# Fitting a Minibinder to Ribonuclease VapC

Let's begin with a proline. It sits on a helical face of ribonuclease VapC from Variovorax, our target, offering a small nonpolar ring and no backbone NH. Our binder, 71 residues long, lay across that face.

The target: MIVLDTNVLSEPSKSVVNPVVMEWLERQQIDGLYTTSVNAMELLEGIGRLPEGARKRSLESANGKVLNELEGRILPFDVAAAEAYADLMNSTRRNGLSVRVADCMIAAVASIHGFVVATGDDAPFKAMGLKVINPWTA

The starting binder: GELSEEDKEYIREFVRIMSKFILILKGISASFLSEEDKEYIVSQFEDEEAREEARKILEELEKARKEAEAQ

Computed backbone of the complex, before any changes:
């Protein structure tokens, strides 16, 4: 079971996509692909920041349908995840490392389910002790 | 009416993005969409001119993918 980080989830939407990442995504079992409500938040907020125009409208419409297709596989940031977040953030800070709040929230959700994180920015997730796949280098 | 250039850009980007996600959902790395999947994408447009534009774009994407597979 794999949690797709925002940069992986958004790759199919890019104007120019990396074929290595697309091939990796196409090889995965769809029933084993998840994301989190934090990733959905980042995706939607990022689209909202784009200039008004056809591209922004296309992204809103297409990614809205994709999130609907992922219904049931978008893991919530709930109380169990909040508890894991506190432990991960405090532990990471004690080790002298700094991670983004959103990355720690995503890591917390993935950790309570025992899922691997697929991300192009693997360093913070490794620093928090998660199993990571980087589709850009896999 | 006739599709504006902005409408054509919207349709092109929507079709391109949806095609990629449907291919991921099918787990098919070497082929393109089934006719059923193509009609699903086309059906997202109510306007017949937009649907025809979507069909043209799907033909372009399929041709490009088959050429890439041949390399």
């Amino acid at each position: 079971m794999i949690v797709l980080d925002t940069n992986v989830l958004s790759e199919p939407s890019k104007s120019v996509v990396n074929p290595v990442v697309m091939e990796w995504l196409e090889r995965q079992q769809i029933d084993g692909l998840y994301t989190t409500s934090v990733n959905a938040m980042e995706l939607l907020e990022g689209i909202g920041r784009l200039p008004e125009g056809a591209r922004k409208r296309s992204l809103e419409s297409a990614n809205g349908k994709v999130l609907n297709e992922l219904e049931g596989r978008i893991l919530p940031f709930d109380v169990a995840a909040a508890e894991a977040y506190a432990d991960l953030m405090n532990s990471t800070r004690r080790n002298g490392l700094s991670v983004r709040v959103a990355d720690c929230m995503i890591a917390a959700v993935a950790s309570i389910h025992g899922f691997v994180v697929a991300t192009g920015d693997d360093a913070p997730f490794k620093a928090m002790g998660l199993k990571v796949i980087n589709p850009w280098t896999a | 009416g006739e599709l504006s250039e902005e409408d054509k850009e919207y349709i092109r980007e929507f079709v391109r993005i949806m095609s990629k996600f449907i291919l991921i959902l099918k787990g098919i790395s070497a082929s393109f969409l089934s006719e059923e999947d193509k009609e699903y994408i086309v059906s997202q447009f109510e306007d017949e001119e937009a649907r025809e534009e979507a069909r043209k774009i799907l033909e372009e994407l399929e041709k490009a993918r088959k050429e890439a597979e041949a390399q």

That proline was target P12, surrounded by binder K20, F21 and I24. Like them, most contacting residues came from the binder's first helix, which also ran along the target helix bearing A54 through V66.

Every structure and every shift in binding here was computed, and none was measured. Each candidate was compared with the best design so far, which we'll call the reference, and mutations always refer to the binder.

## 1. F14W

When F14W was introduced into the starting design, predicted binding weakened. F14 had rested against target S61, A62 and K65, but with tryptophan the binder could not be placed reliably. Perhaps the larger ring did not fit that stretch of helix.

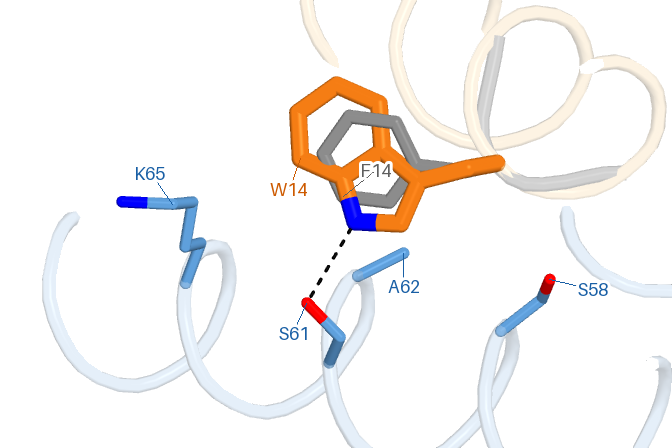
F14W near target S58, S61, A62 and K65, with the old side chain gray, the new one orange and target residues blue. The close-ups each come from a single predicted structure, whose polar contacts are dashed; some don't hold up in repeat predictions, and the text doesn't count them.

## 2. F21W

Binding-wise, the F21W variant was predicted to improve. Phenylalanine had touched target P12 and V66; tryptophan kept both and reached L9 too, probably covering more nonpolar surface. This became the reference.

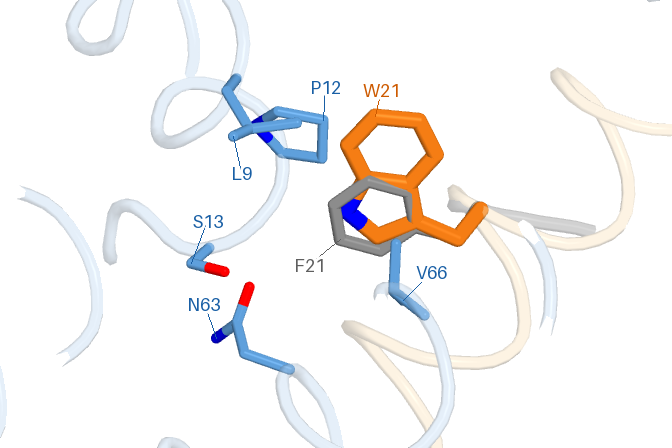
F21W near target L9, P12, S13, N63 and V66.

## 3. Y10F and L25N

For the Y10F, L25N variant, computed affinity declined sharply, and no dependable complex emerged. Y10 had lain along target A54, R57 and S58 and hydrogen-bonded to S61, while binder L25 touched target I30 and E69. Losing the hydroxyl or making position 25 polar could each have hurt.

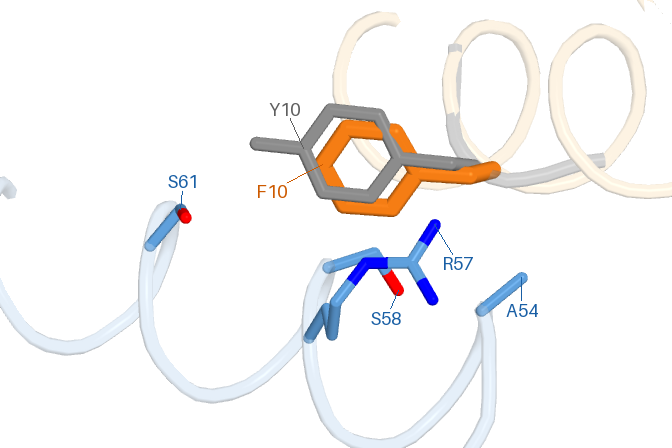
Y10F, overlaid on the earlier pose, near target A54, R57, S58 and S61.

## 4. E9N and M18E

Pairing E9N with M18E was strongly unfavorable for predicted binding. E9 had touched target A54, and M18 had leaned on A62 and K65; afterward the binder's position was uncertain. Putting a charge against alanine may have been costly, even with lysine nearby, but neither mutation was tested alone.

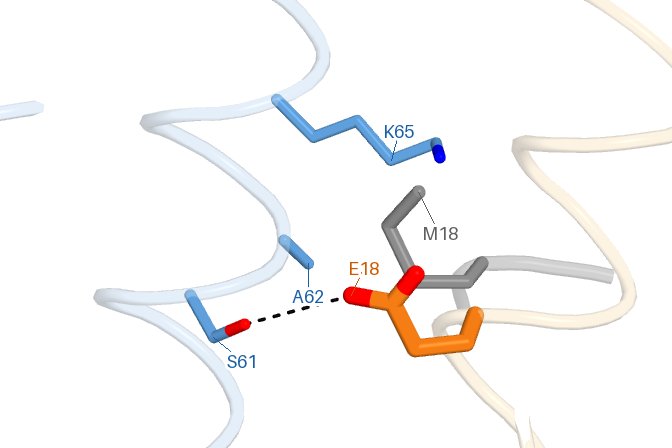
M18E near target S61, A62 and K65.

## 5. I17T

Adding I17T was expected to make binding much weaker. Isoleucine had nestled against target S13 and A62, whereas the threonine variant had no convincing placement. Threonine is also branched, but smaller and polar, which suggested that this spot needed hydrocarbon.

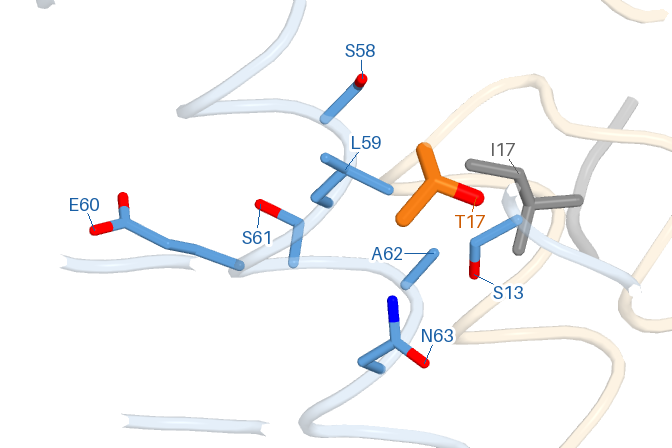
I17T, overlaid on the earlier pose, near target S13, L59, A62 and N63.

## 6. I17N and K20M

For modelled binding, I17N with K20M was very harmful. Besides the contacts of I17, the pair disturbed K20, which had stretched over target P12, V17 and M22. No trustworthy arrangement resulted. Another polar residue at 17 was a plausible cause, though methionine may have contributed.

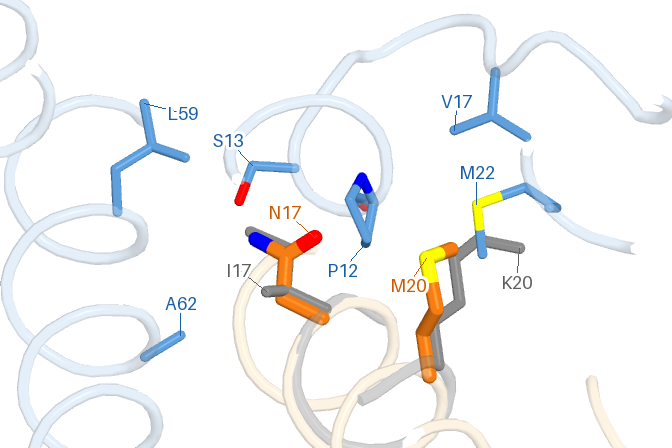
I17N and K20M, overlaid on the earlier pose, near target P12, S13, V17, M22 and A62.

## 7. E13D and L25M

When E13D and L25M entered the reference, predicted binding improved. The shorter aspartate kept the salt bridge to target R55 and newly touched and hydrogen-bonded to S58. Methionine met target I30 and E69, as leucine had. Elsewhere, binder E6 gained a hydrogen bond to the target's A54 backbone, and binder R16 lost its bond to the S13 backbone. We could not divide the credit, and both mutations were carried forward.

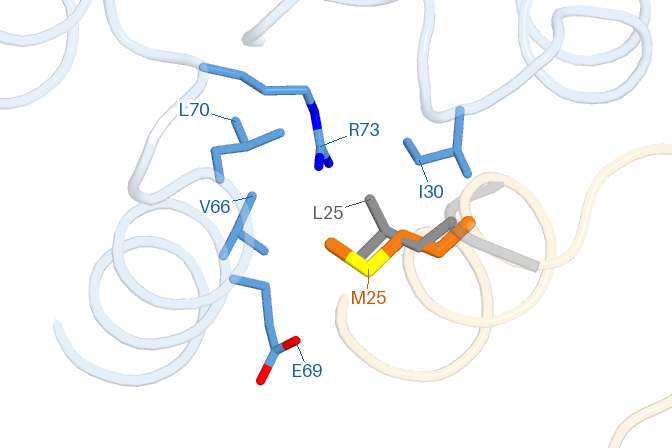
L25M near target I30, V66, E69 and L70.

## 8. K20L

Binding-wise, the K20L variant was badly impaired in the prediction. Leucine still touched target P12 and M22 but no longer reached target V17, and binder I24 lost contact with P12. A branched, wholly nonpolar side chain may have sat awkwardly beside the proline.

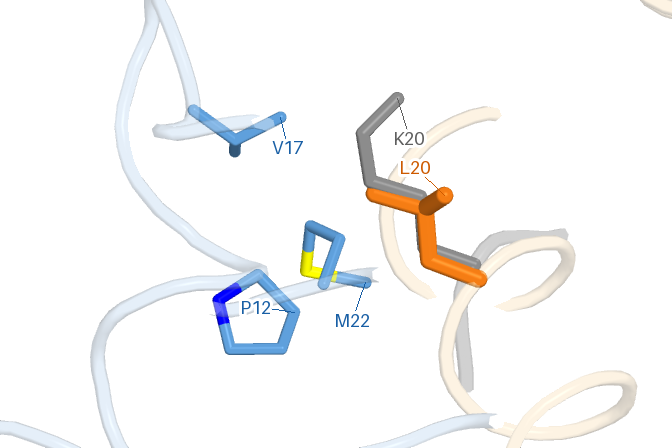
K20L near target P12, V17 and M22.

## 9. I17V and K20N

For the I17V, K20N variant, computed affinity improved, and it became the reference. Valine preserved the contacts with target S13 and A62. Asparagine stayed against P12 and M22 and added a hydrogen bond to the P12 backbone. Like leucine, it missed target V17, so that contact seemed dispensable.

Binder R16 regained its bond to the S13 backbone, while Y10 lost its bond to target S61 and D13 let go of S58.

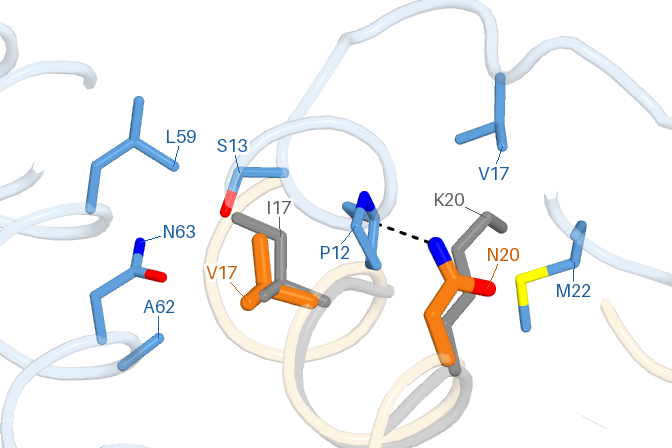
I17V and K20N near target P12, S13, V17, M22 and A62.

## 10. E9R and W21Y

Combining E9R with W21Y was unfavorable for predicted binding. Arginine only grazed target A54, which glutamate had contacted. Tyrosine stayed against P12 and V66, but traded nonpolar contact with L9 for hydrogen bonds to its backbone and to S13 and N63. Binder R16 lost its S13 bond. The new bonds apparently did not repay the losses, though either mutation could have been responsible.

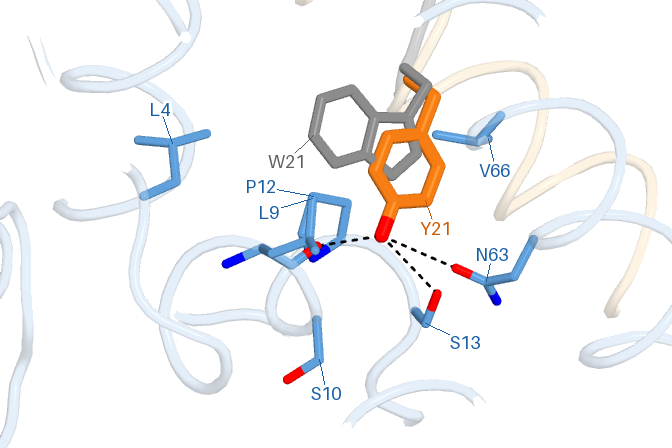
W21Y near target L9, P12, S13, N63 and V66.

## 11. E6D and E67A

Adding E6D and E67A was expected to make little difference to binding. The shorter acid lost the salt bridge to target R57 and scarcely reached A54, which binder Y10 also stopped touching. Position 67, in the third helix, had no lasting target contact either way. The reference stayed.

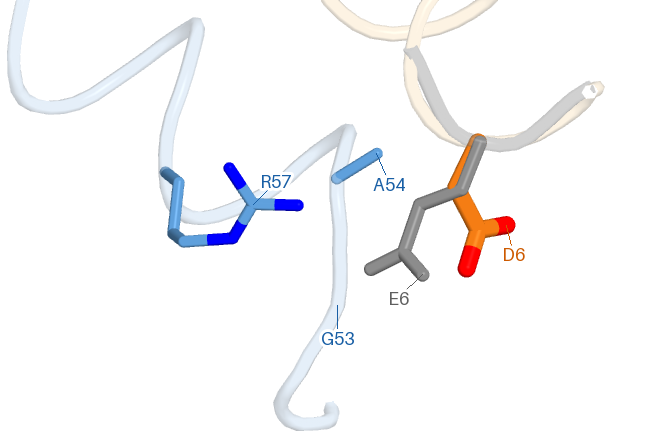
E6D near target G53, A54 and R57.

## 12. F14V and W21N

For modelled binding, F14V with W21N was severely harmful, leaving the complex poorly defined. One ring had covered target S61, A62 and K65, the other L9, P12 and V66. Shrinking both probably removed too much nonpolar contact, although we could not separate their effects.

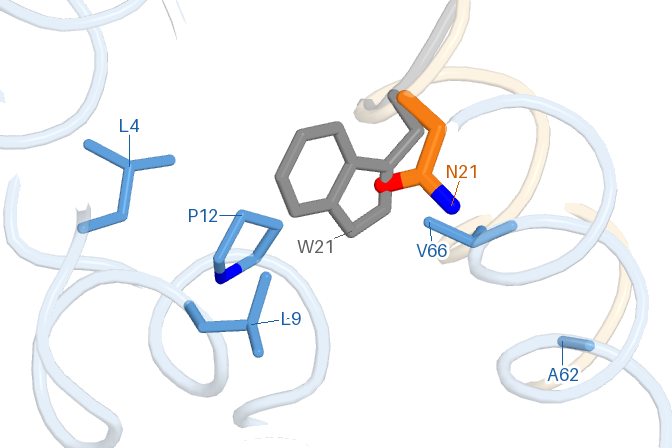
W21N, overlaid on the earlier pose, near target L9, P12 and V66.

## 13. V17I and S31K

When V17I and S31K were introduced, predicted binding was essentially unchanged, and neither was kept. Isoleucine touched target S13 and A62 just as valine had, and loop position 31 made no steady contact before or after. Binder Y10 and D13 recovered their bonds to target S61 and S58, while R16 lost its bond to S13, perhaps an even trade.

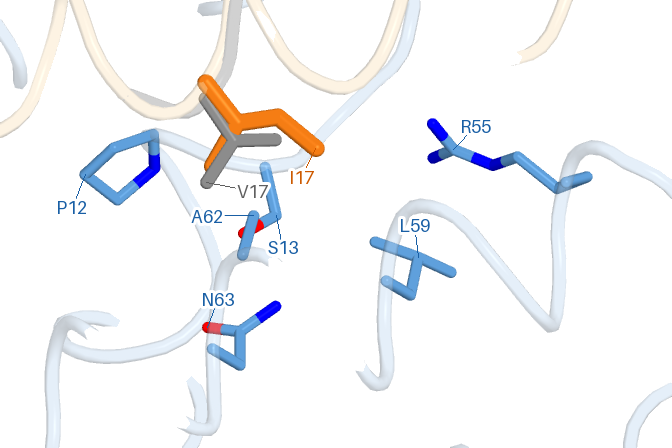
V17I near target P12, S13, L59 and A62.

## 14. E6D

Binding-wise, the variant with E6D alone was predicted to be about the same, and was not adopted. Again the salt bridge to target R57 vanished and contact with A54 faded. That ion pair, at the end of the interface, apparently contributed little.

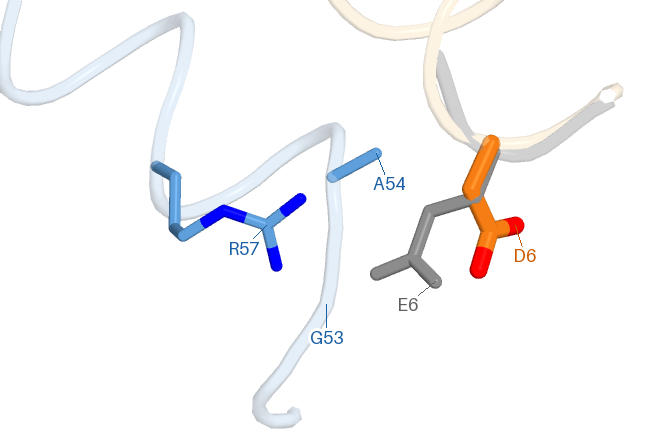
E6D near target G53, A54 and R57.

## 15. I11V

For the I11V variant, computed affinity held steady, and so did the reference. Although position 11 lay in the binding helix, neither side chain consistently touched the target, which probably explained the indifference.

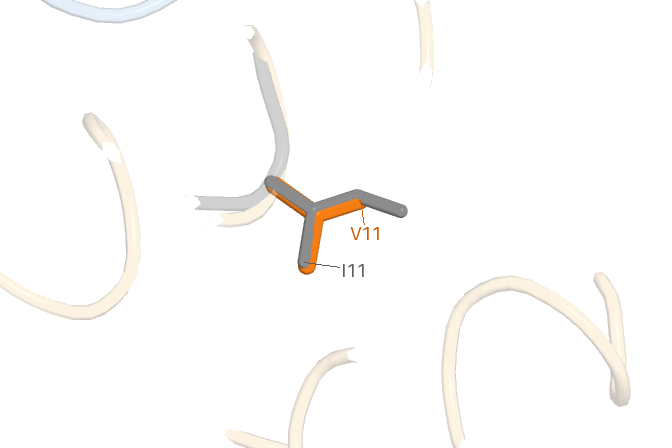
I11V, with no target residue close enough to be drawn.

## 16. V17I and I28G

Together, V17I and I28G had no clear effect on predicted binding and were left behind. Isoleucine at 17 brought the same contacts and hydrogen-bond exchange as in candidate 13. In the binder's loop, glycine gave up contact with target R27 but kept the backbone-to-backbone bond with E26, which needs no side chain.

With isoleucine twice tolerated at 17, K20N looked the likelier source of candidate 9's gain.

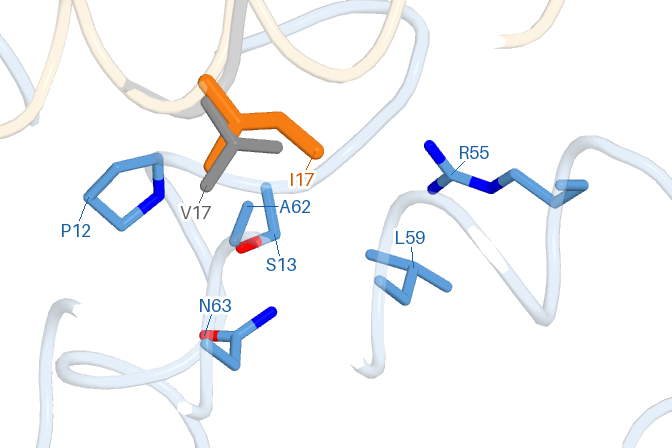
V17I near target P12, S13, L59 and A62.

## 17. F14Q and I24V

Adding F14Q and I24V was expected to make binding far weaker, and no reliable placement was found. Glutamine replaced the ring against target S61, A62 and K65, while valine shortened the side chain that had met target P12, M22 and L25. Either loss might have mattered, and the reference stood.

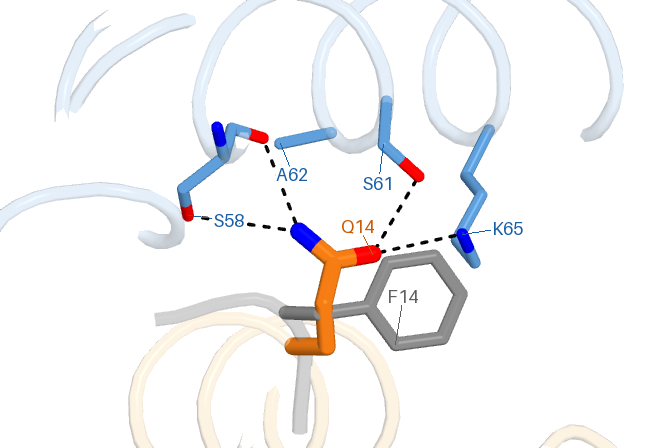
F14Q near target S58, S61, A62 and K65.

## What this target wants

The best design was candidate 9, carrying E13D, I17V, K20N, F21W and L25M. Its interface was modelled confidently, and its predicted binding was far better than the starting design's.

The final binder: GELSEEDKEYIRDFVRVMSNWILIMKGISASFLSEEDKEYIVSQFEDEEAREEARKILEELEKARKEAEAQ

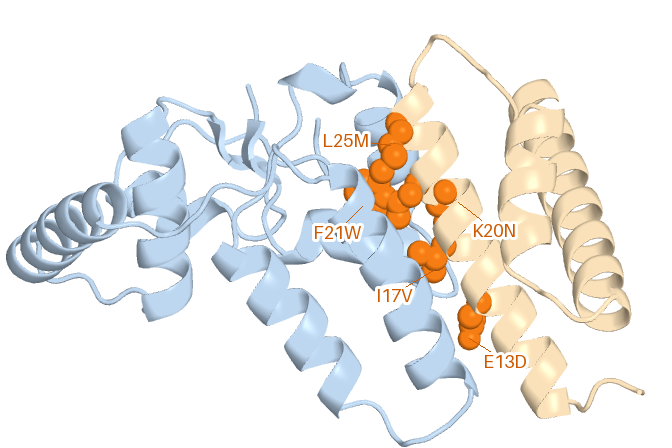
The final complex, with the target pale blue, the binder pale orange and side chains that differ from the start as orange spheres.

So what did the predictions favor? Around target P12, they favored tryptophan at binder position 21, reaching L9 and V66, and a small polar residue at 20, with asparagine bonding to the proline's backbone. Against target A62, they favored valine or isoleucine at 17 and phenylalanine at 14.

Binder Y10, M18, I24 and M25 extended this largely nonpolar surface, and D13 arrived in an improved candidate, but those positions were only changed in pairs, so their individual needs remained uncertain. Positions 6, 11, 28, 31 and 67 tolerated the mutations tried.

The predictions argued against a polar residue at 17, leucine at 20 and tryptophan at 14, and less directly against smaller or more polar replacements at 14 and 21. Overall, they favored well-fitted nonpolar contact, and extra hydrogen bonds did not guarantee a gain.